# Mutating an antibody Fv against a FeoA-like domain

The target is a ferrous iron transporter FeoA-like domain-containing protein from Cytophagales.

Target sequence: MFLNKLTYTLRLFKINLNKVQGQTKSVADMVDGETAVISGFTDDQISVKLLEMGFLPGTAVRFNFKAPFGDPVCVSVSGYDLSLRLEEAATISIFN

Starting Fv, numbered sequentially along each chain: VH: QVQLVQSGAEVKKPGASVKVSCKASGYTFTDNNLNWMRQAPGQGLEWMGWINPNEGTATYADKFQGRVTFTLDTSISTAYMELSRLRSDDTAVYYCAREDLMGELQVKVITIWGQGTLVTVSS VL: DVVMTQSPLSLPVTLGQPASISCRSSQSLQLTPNTSLLHWYLQKPGQSPQLLIYLMSNRFSGVPDRFSGSGSGTDFTLKISRVEAEDVGVYYCMQGIRAPFTFGQGTKLEIK

All structures and binding effects described here come from computation rather than measurement.

## H:E55S

Binder residues carry H: for the heavy chain or L: for the light chain, while target residues have no prefix. In CDR-H2, H:E55 only grazes F65 and C74. What happens when it shrinks to serine?

Predicted binding is stronger, and this mutant becomes the template, the design on which further mutations are made. The serine has no steady contact with the target, and elsewhere L:R98 comes near the similarly charged K25. Neither change explains the gain.

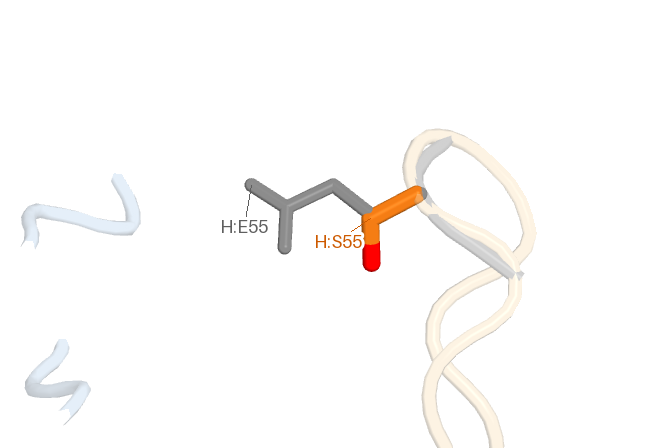
H:E55S, with the old binder laid onto the new pose, the old side chain gray and the new one orange; target residues, blue in close-ups, are too distant to be drawn here. Each close-up shows one of several predicted models, with close polar atoms joined by dashes; the text follows the consensus of the predictions, so the two can differ.

## H:T57Y

H:T57, also in CDR-H2, rests against F65. Does an aromatic tyrosine make a better neighbour for that ring?

The modelled interaction is about the same, so the template keeps threonine. Tyrosine lies against F65 as well and finds no other partner, which suggests that its extra bulk is tolerated but adds little.

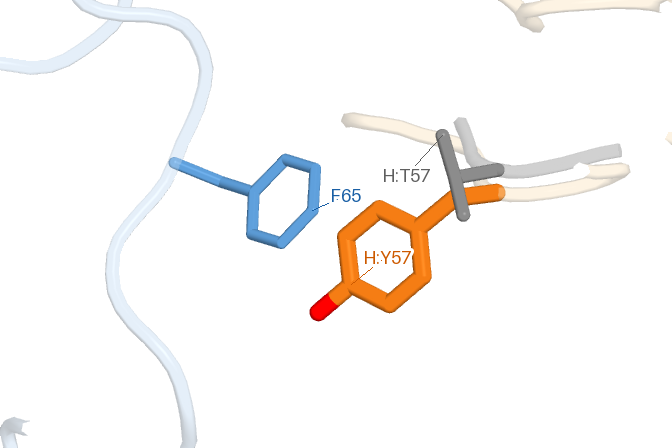
H:T57Y beside target F65.

## L:R98Y

In CDR-L3, L:R98 lies against V31 and E34 and forms a salt bridge with E34, but it also sits near the positive K25. How does uncharged tyrosine fare here?

The mutant is predicted to bind far worse and is set aside. It cannot be placed reliably on the target, so its contacts are unknown. The attraction to E34 probably matters more than any repulsion from K25.

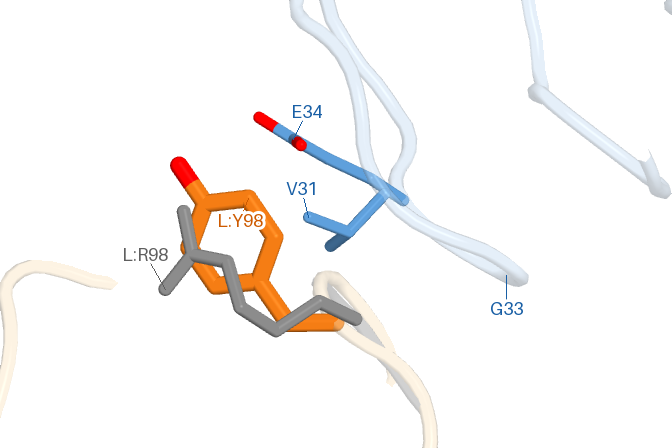
L:R98Y laid onto the template's pose, with target V31, G33 and E34.

## H:W50L

The indole of H:W50 in CDR-H2 lies across G33, R62 and N64. Can leucine, smaller but still hydrophobic, do the same job?

Predicted binding is much weaker, and tryptophan stays. No dependable bound arrangement emerges for the mutant. A broad, flat ring can cover a glycine and the faces of polar side chains at once, which a branched leucine probably cannot.

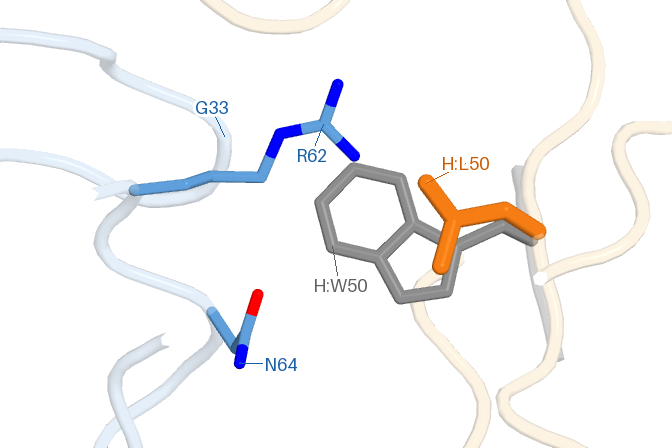
H:W50L with target G33, R62 and N64.

## H:E99Q

H:E99 in CDR-H3 forms a salt bridge with R62. What if glutamine takes its place, keeping the length and the ability to hydrogen bond but dropping the charge?

This mutation is predicted to be very harmful and is not kept. The position of the Fv on the target becomes uncertain. Because the two side chains are so alike in shape, the lost negative charge opposite R62 is the likely cause.

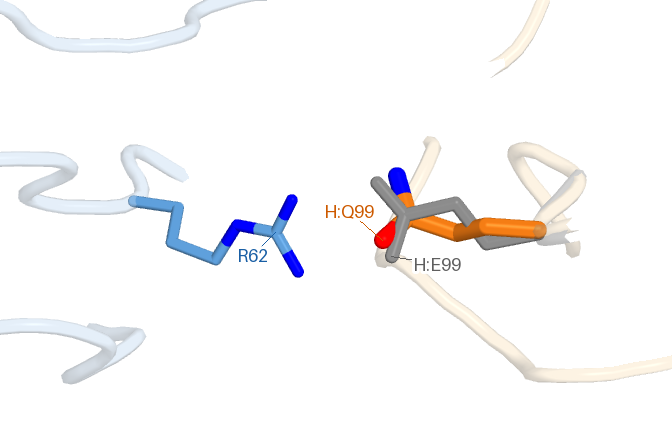
H:E99Q laid onto the template's pose, with target R62.

## H:V107M

H:V107 in CDR-H3 makes only glancing contact with A60. Is a longer, more flexible methionine useful here?

The modelled interaction gets far weaker, leaving no trustworthy structure of the complex, and valine remains. So light a contact does not account for so large an effect. Perhaps the compact, branched valine supports the shape of the loop in a way methionine cannot.

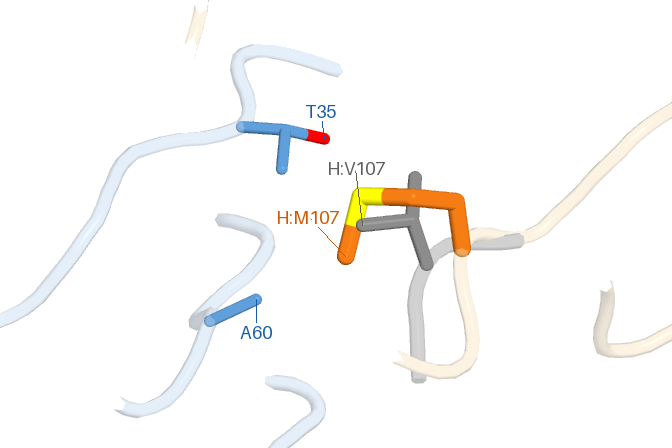
H:V107M with target T35 and A60.

## L:L37F

L:L37 in CDR-L1 sits against T35. What comes of enlarging this hydrophobic side chain to phenylalanine?

The mutant is predicted to bind much worse, and the template is unchanged. With no reliable placement to inspect, the reason can only be inferred: the space beside T35 may be too small for a rigid ring.

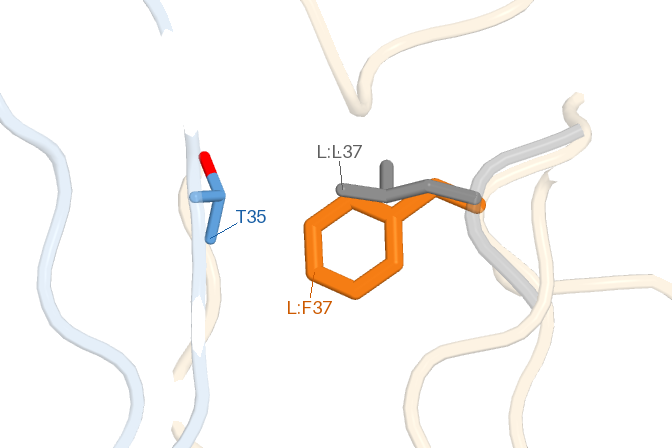
L:L37F beside target T35.

## L:R98T

The template's L:R98 still touches V31, pairs with E34 and lies close to K25. Would a small, polar threonine suit this position?

Predicted binding is far weaker, so arginine is retained. The mutant settles into no convincing binding geometry. Since a large and a small neutral residue fare alike, the likely problem is the loss of arginine's charge and reach toward E34.

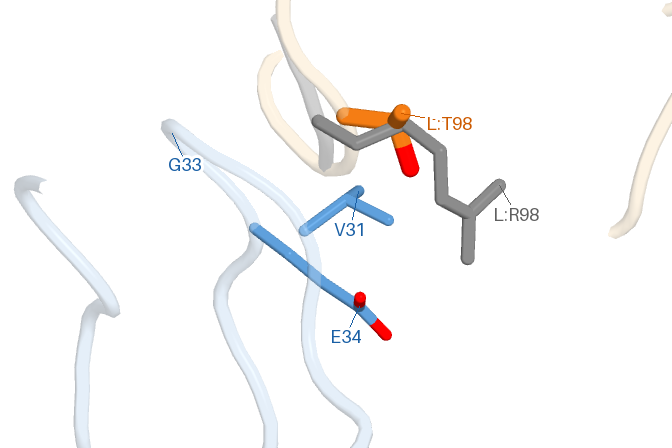
L:R98T laid onto the template's pose, with target V31, G33 and E34.

## L:T32V

L:T32 in CDR-L1 leans on V37. Valine has nearly the same shape, with a methyl group in place of the hydroxyl. Does that exchange matter?

The modelled interaction gets stronger, and L:T32V joins H:E55S in the template. Valine nestles among Y8, L12, V37 and F95, a largely hydrophobic patch that probably accepts a methyl more readily than a hydroxyl stripped of its water. Other contacts shift too: H:Q106 gains a hydrogen bond to K5, while L:R98 draws away from K25 and V31.

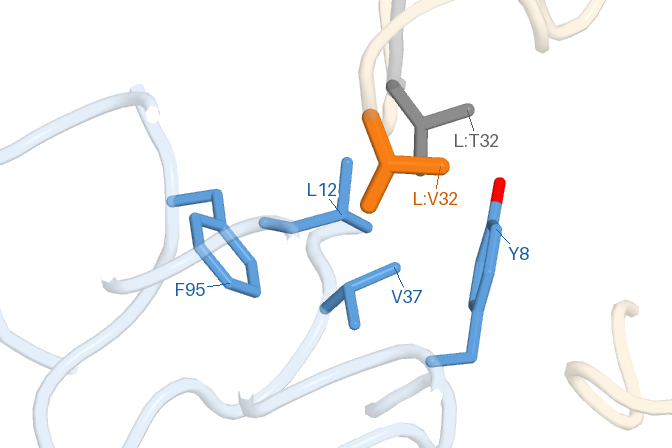
L:T32V with target Y8, L12, V37 and F95.

## L:L37N

L:L37 continues to rest on T35. How does the design respond to asparagine, which is polar and somewhat smaller?

The mutation is predicted to be helpful and is carried forward. Asparagine only brushes T35, and the hydrogen bond from H:Q106 to K5 disappears, so the contacts offer no direct explanation. Taken with L:L37F, the result suggests that less bulk, or more polarity, suits the space beside this threonine.

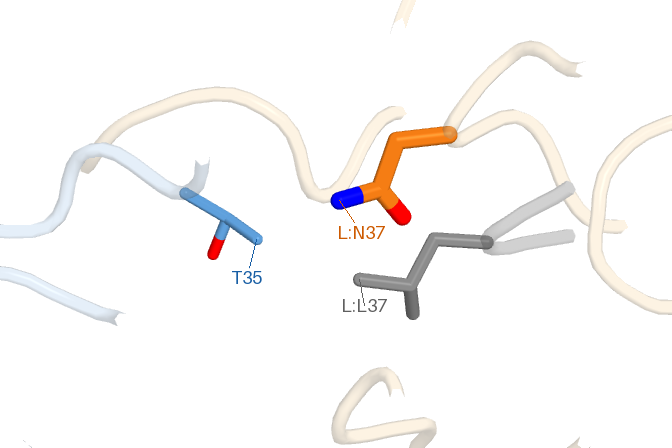
L:L37N beside target T35.

## H:E99D

Aspartate carries the same charge as glutamate on a side chain one carbon shorter. Can it stand in for H:E99 in the salt bridge with R62?

This mutant is predicted to bind worse, and glutamate stays. Aspartate scarcely reaches R62, and H:K108 loses its hydrogen bond to S76. The setback is milder than with glutamine, which suggests that charge matters most here and that length is needed to make full use of it.

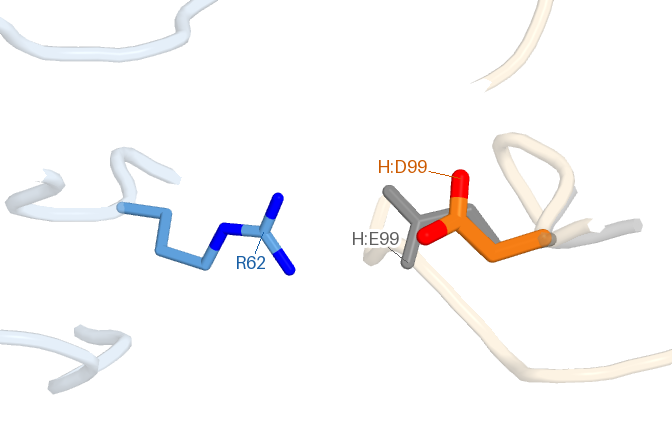
H:E99D with target R62.

## L:V32A

In the current template, L:V32 is in contact with V37 and F95. Is alanine, also nonpolar, enough for this patch?

Predicted binding is weaker, so valine is kept. Alanine makes no lasting contact with the target. Together with the threonine comparison, this implies that the side chain must be both hydrophobic and large enough to reach the surface.

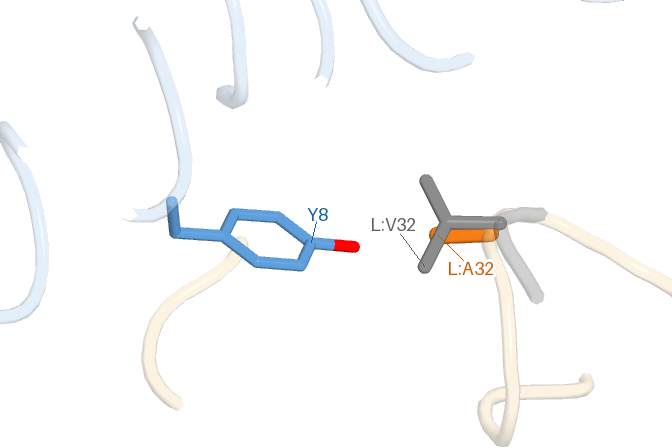
L:V32A, with the old binder laid onto the new pose and target Y8 drawn.

## L:R98Y with L:T32V + L:L37N in place

With CDR-L1 altered, L:R98 keeps its packing and salt bridge with E34 but no longer lies against V31 or close to K25. Does tyrosine behave differently in this setting?

Once again the modelled interaction gets far weaker, and the mutant is dropped. Its placement on the target is unresolved. E34 is the partner that arginine has in both templates, which strengthens the inference that this pairing is the important one.

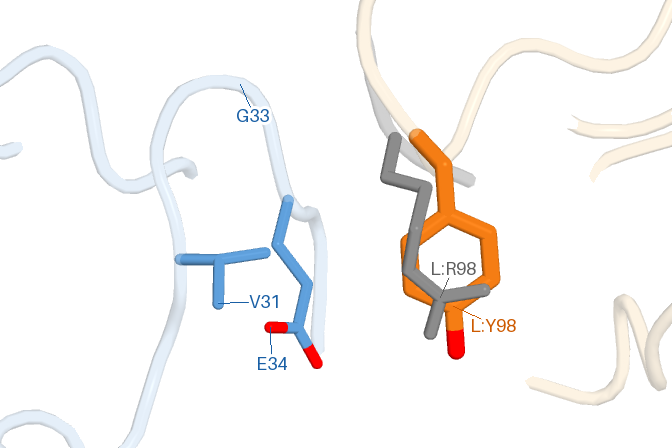
L:R98Y laid onto the current template's pose, with target V31, G33 and E34.

## H:V107N

H:V107 now skims both T35 and A60. What does asparagine, close to valine in size but polar, do here?

It is predicted to be very harmful, and the template retains valine. No credible complex is obtained, and valine's sparse contacts again leave the loss unexplained. As both a longer residue and a polar one do badly, the loop may depend on a compact hydrophobic side chain at this spot.

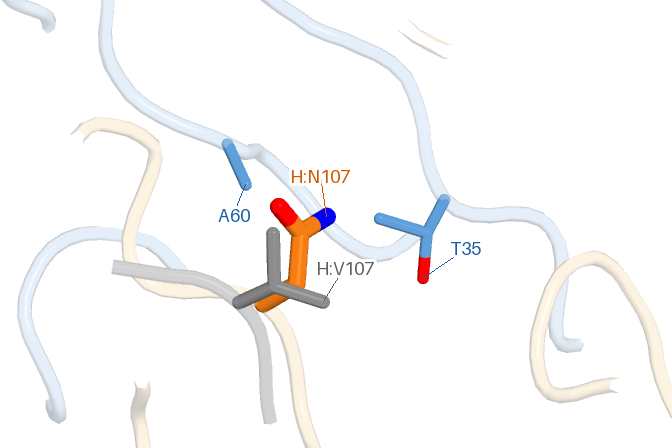
H:V107N laid onto the template's pose, with target T35 and A60.

## H:N33D

H:N33 in CDR-H1 is just within reach of R62, which already pairs with H:E99. What follows when this amide becomes a carboxylate?

The mutant is predicted to bind better and becomes the template. H:D33 forms its own salt bridge with R62. An arginine can engage several acidic groups, and the added negative charge may also offset the positive H:K108 that lies against R62.

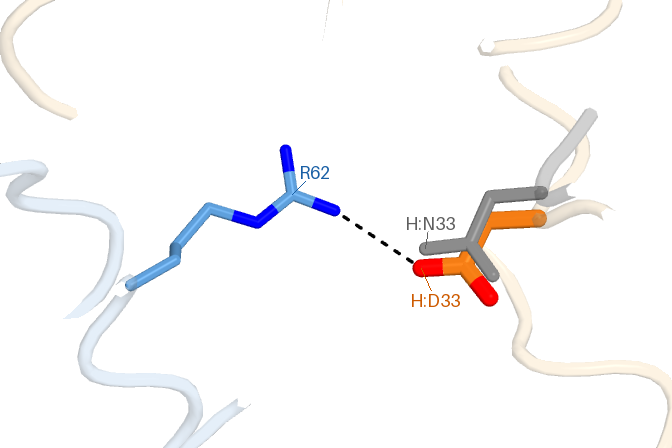
H:N33D with target R62.

## H:L105F

H:L105 in CDR-H3 fits against F13 and V37, while its backbone hydrogen bonds to that of A60. Does phenylalanine change the picture?

The mutation is predicted to be harmless but no real help, so leucine stays. The ring keeps V37 and trades F13 for G58. The backbone bond to A60 survives, although one from the H:E104 backbone to K5 is lost. The position probably tolerates either hydrophobic residue because part of its hold comes from the main chain.

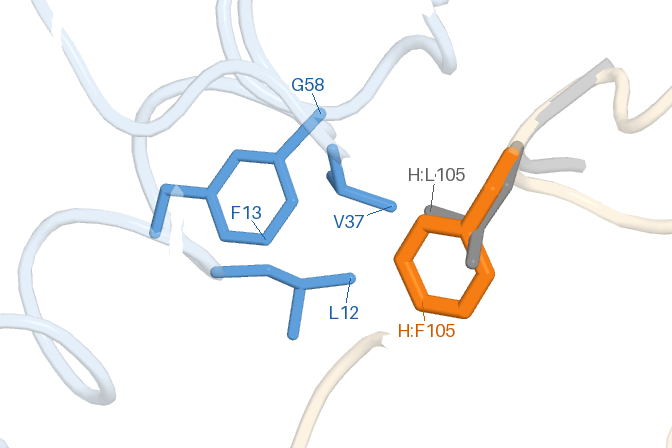
H:L105F with target L12, F13, V37 and G58.

## H:D33Q

H:D33 is salt-bridged to R62. Could glutamine, neutral but longer, do as well by reaching other polar groups?

Predicted binding is weaker, and aspartate is kept. Glutamine makes only faint contact with R62, S76 and D81. Both amides tried here trail aspartate, pointing to charge as the useful feature.

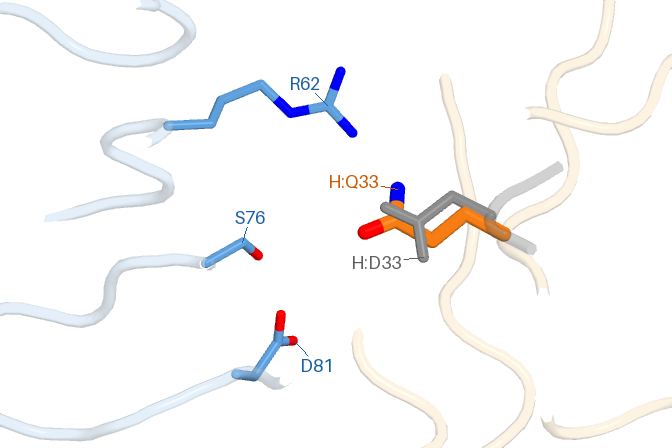
H:D33Q with target R62, S76 and D81.

## H:N33D + H:E55S + L:T32V + L:L37N

The best design of the series combines these mutations. It is predicted to bind far better than the starting Fv, and its interface is modelled with confidence.

Final sequence: VH: QVQLVQSGAEVKKPGASVKVSCKASGYTFTDNDLNWMRQAPGQGLEWMGWINPNSGTATYADKFQGRVTFTLDTSISTAYMELSRLRSDDTAVYYCAREDLMGELQVKVITIWGQGTLVTVSS VL: DVVMTQSPLSLPVTLGQPASISCRSSQSLQLVPNTSNLHWYLQKPGQSPQLLIYLMSNRFSGVPDRFSGSGSGTDFTLKISRVEAEDVGVYYCMQGIRAPFTFGQGTKLEIK

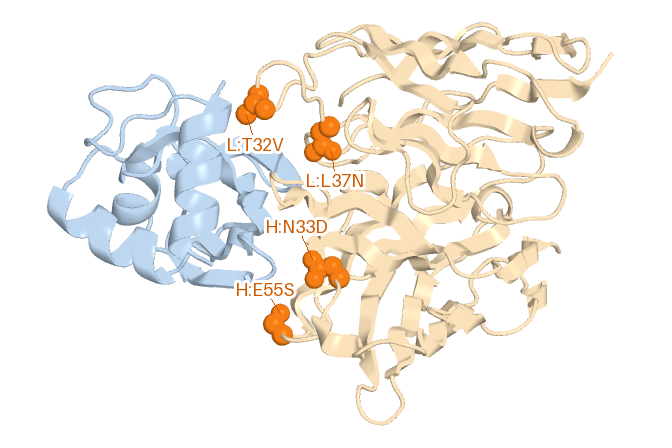
The whole final complex, with the target pale blue, the binder pale orange and the side chains that differ from the start as orange spheres.

## What this target wants from a binder

The predictions favor acidic side chains around R62, with glutamate at H:99 for its reach and aspartate at H:33. They also favor tryptophan at H:50, spread over G33, R62 and N64, and arginine at L:98 to pair with E34. Backbone hydrogen bonds from H:L105 to A60, L:I97 to T35 and L:A99 to G33 accompany these side-chain contacts.

On the hydrophobic patch around F13, V37 and F95, valine is preferred at L:32, and leucine or phenylalanine serves at H:105. Positions with little or no target contact count as well: predicted binding is best with valine at H:107, asparagine at L:37 and serine at H:55, whereas H:57 accepts threonine or tyrosine.

The predictions argue against neutralizing the salt-bridge partners of R62 or E34, shortening H:E99 or L:V32, exchanging H:W50 for leucine, placing phenylalanine at L:37, or making H:V107 longer or polar.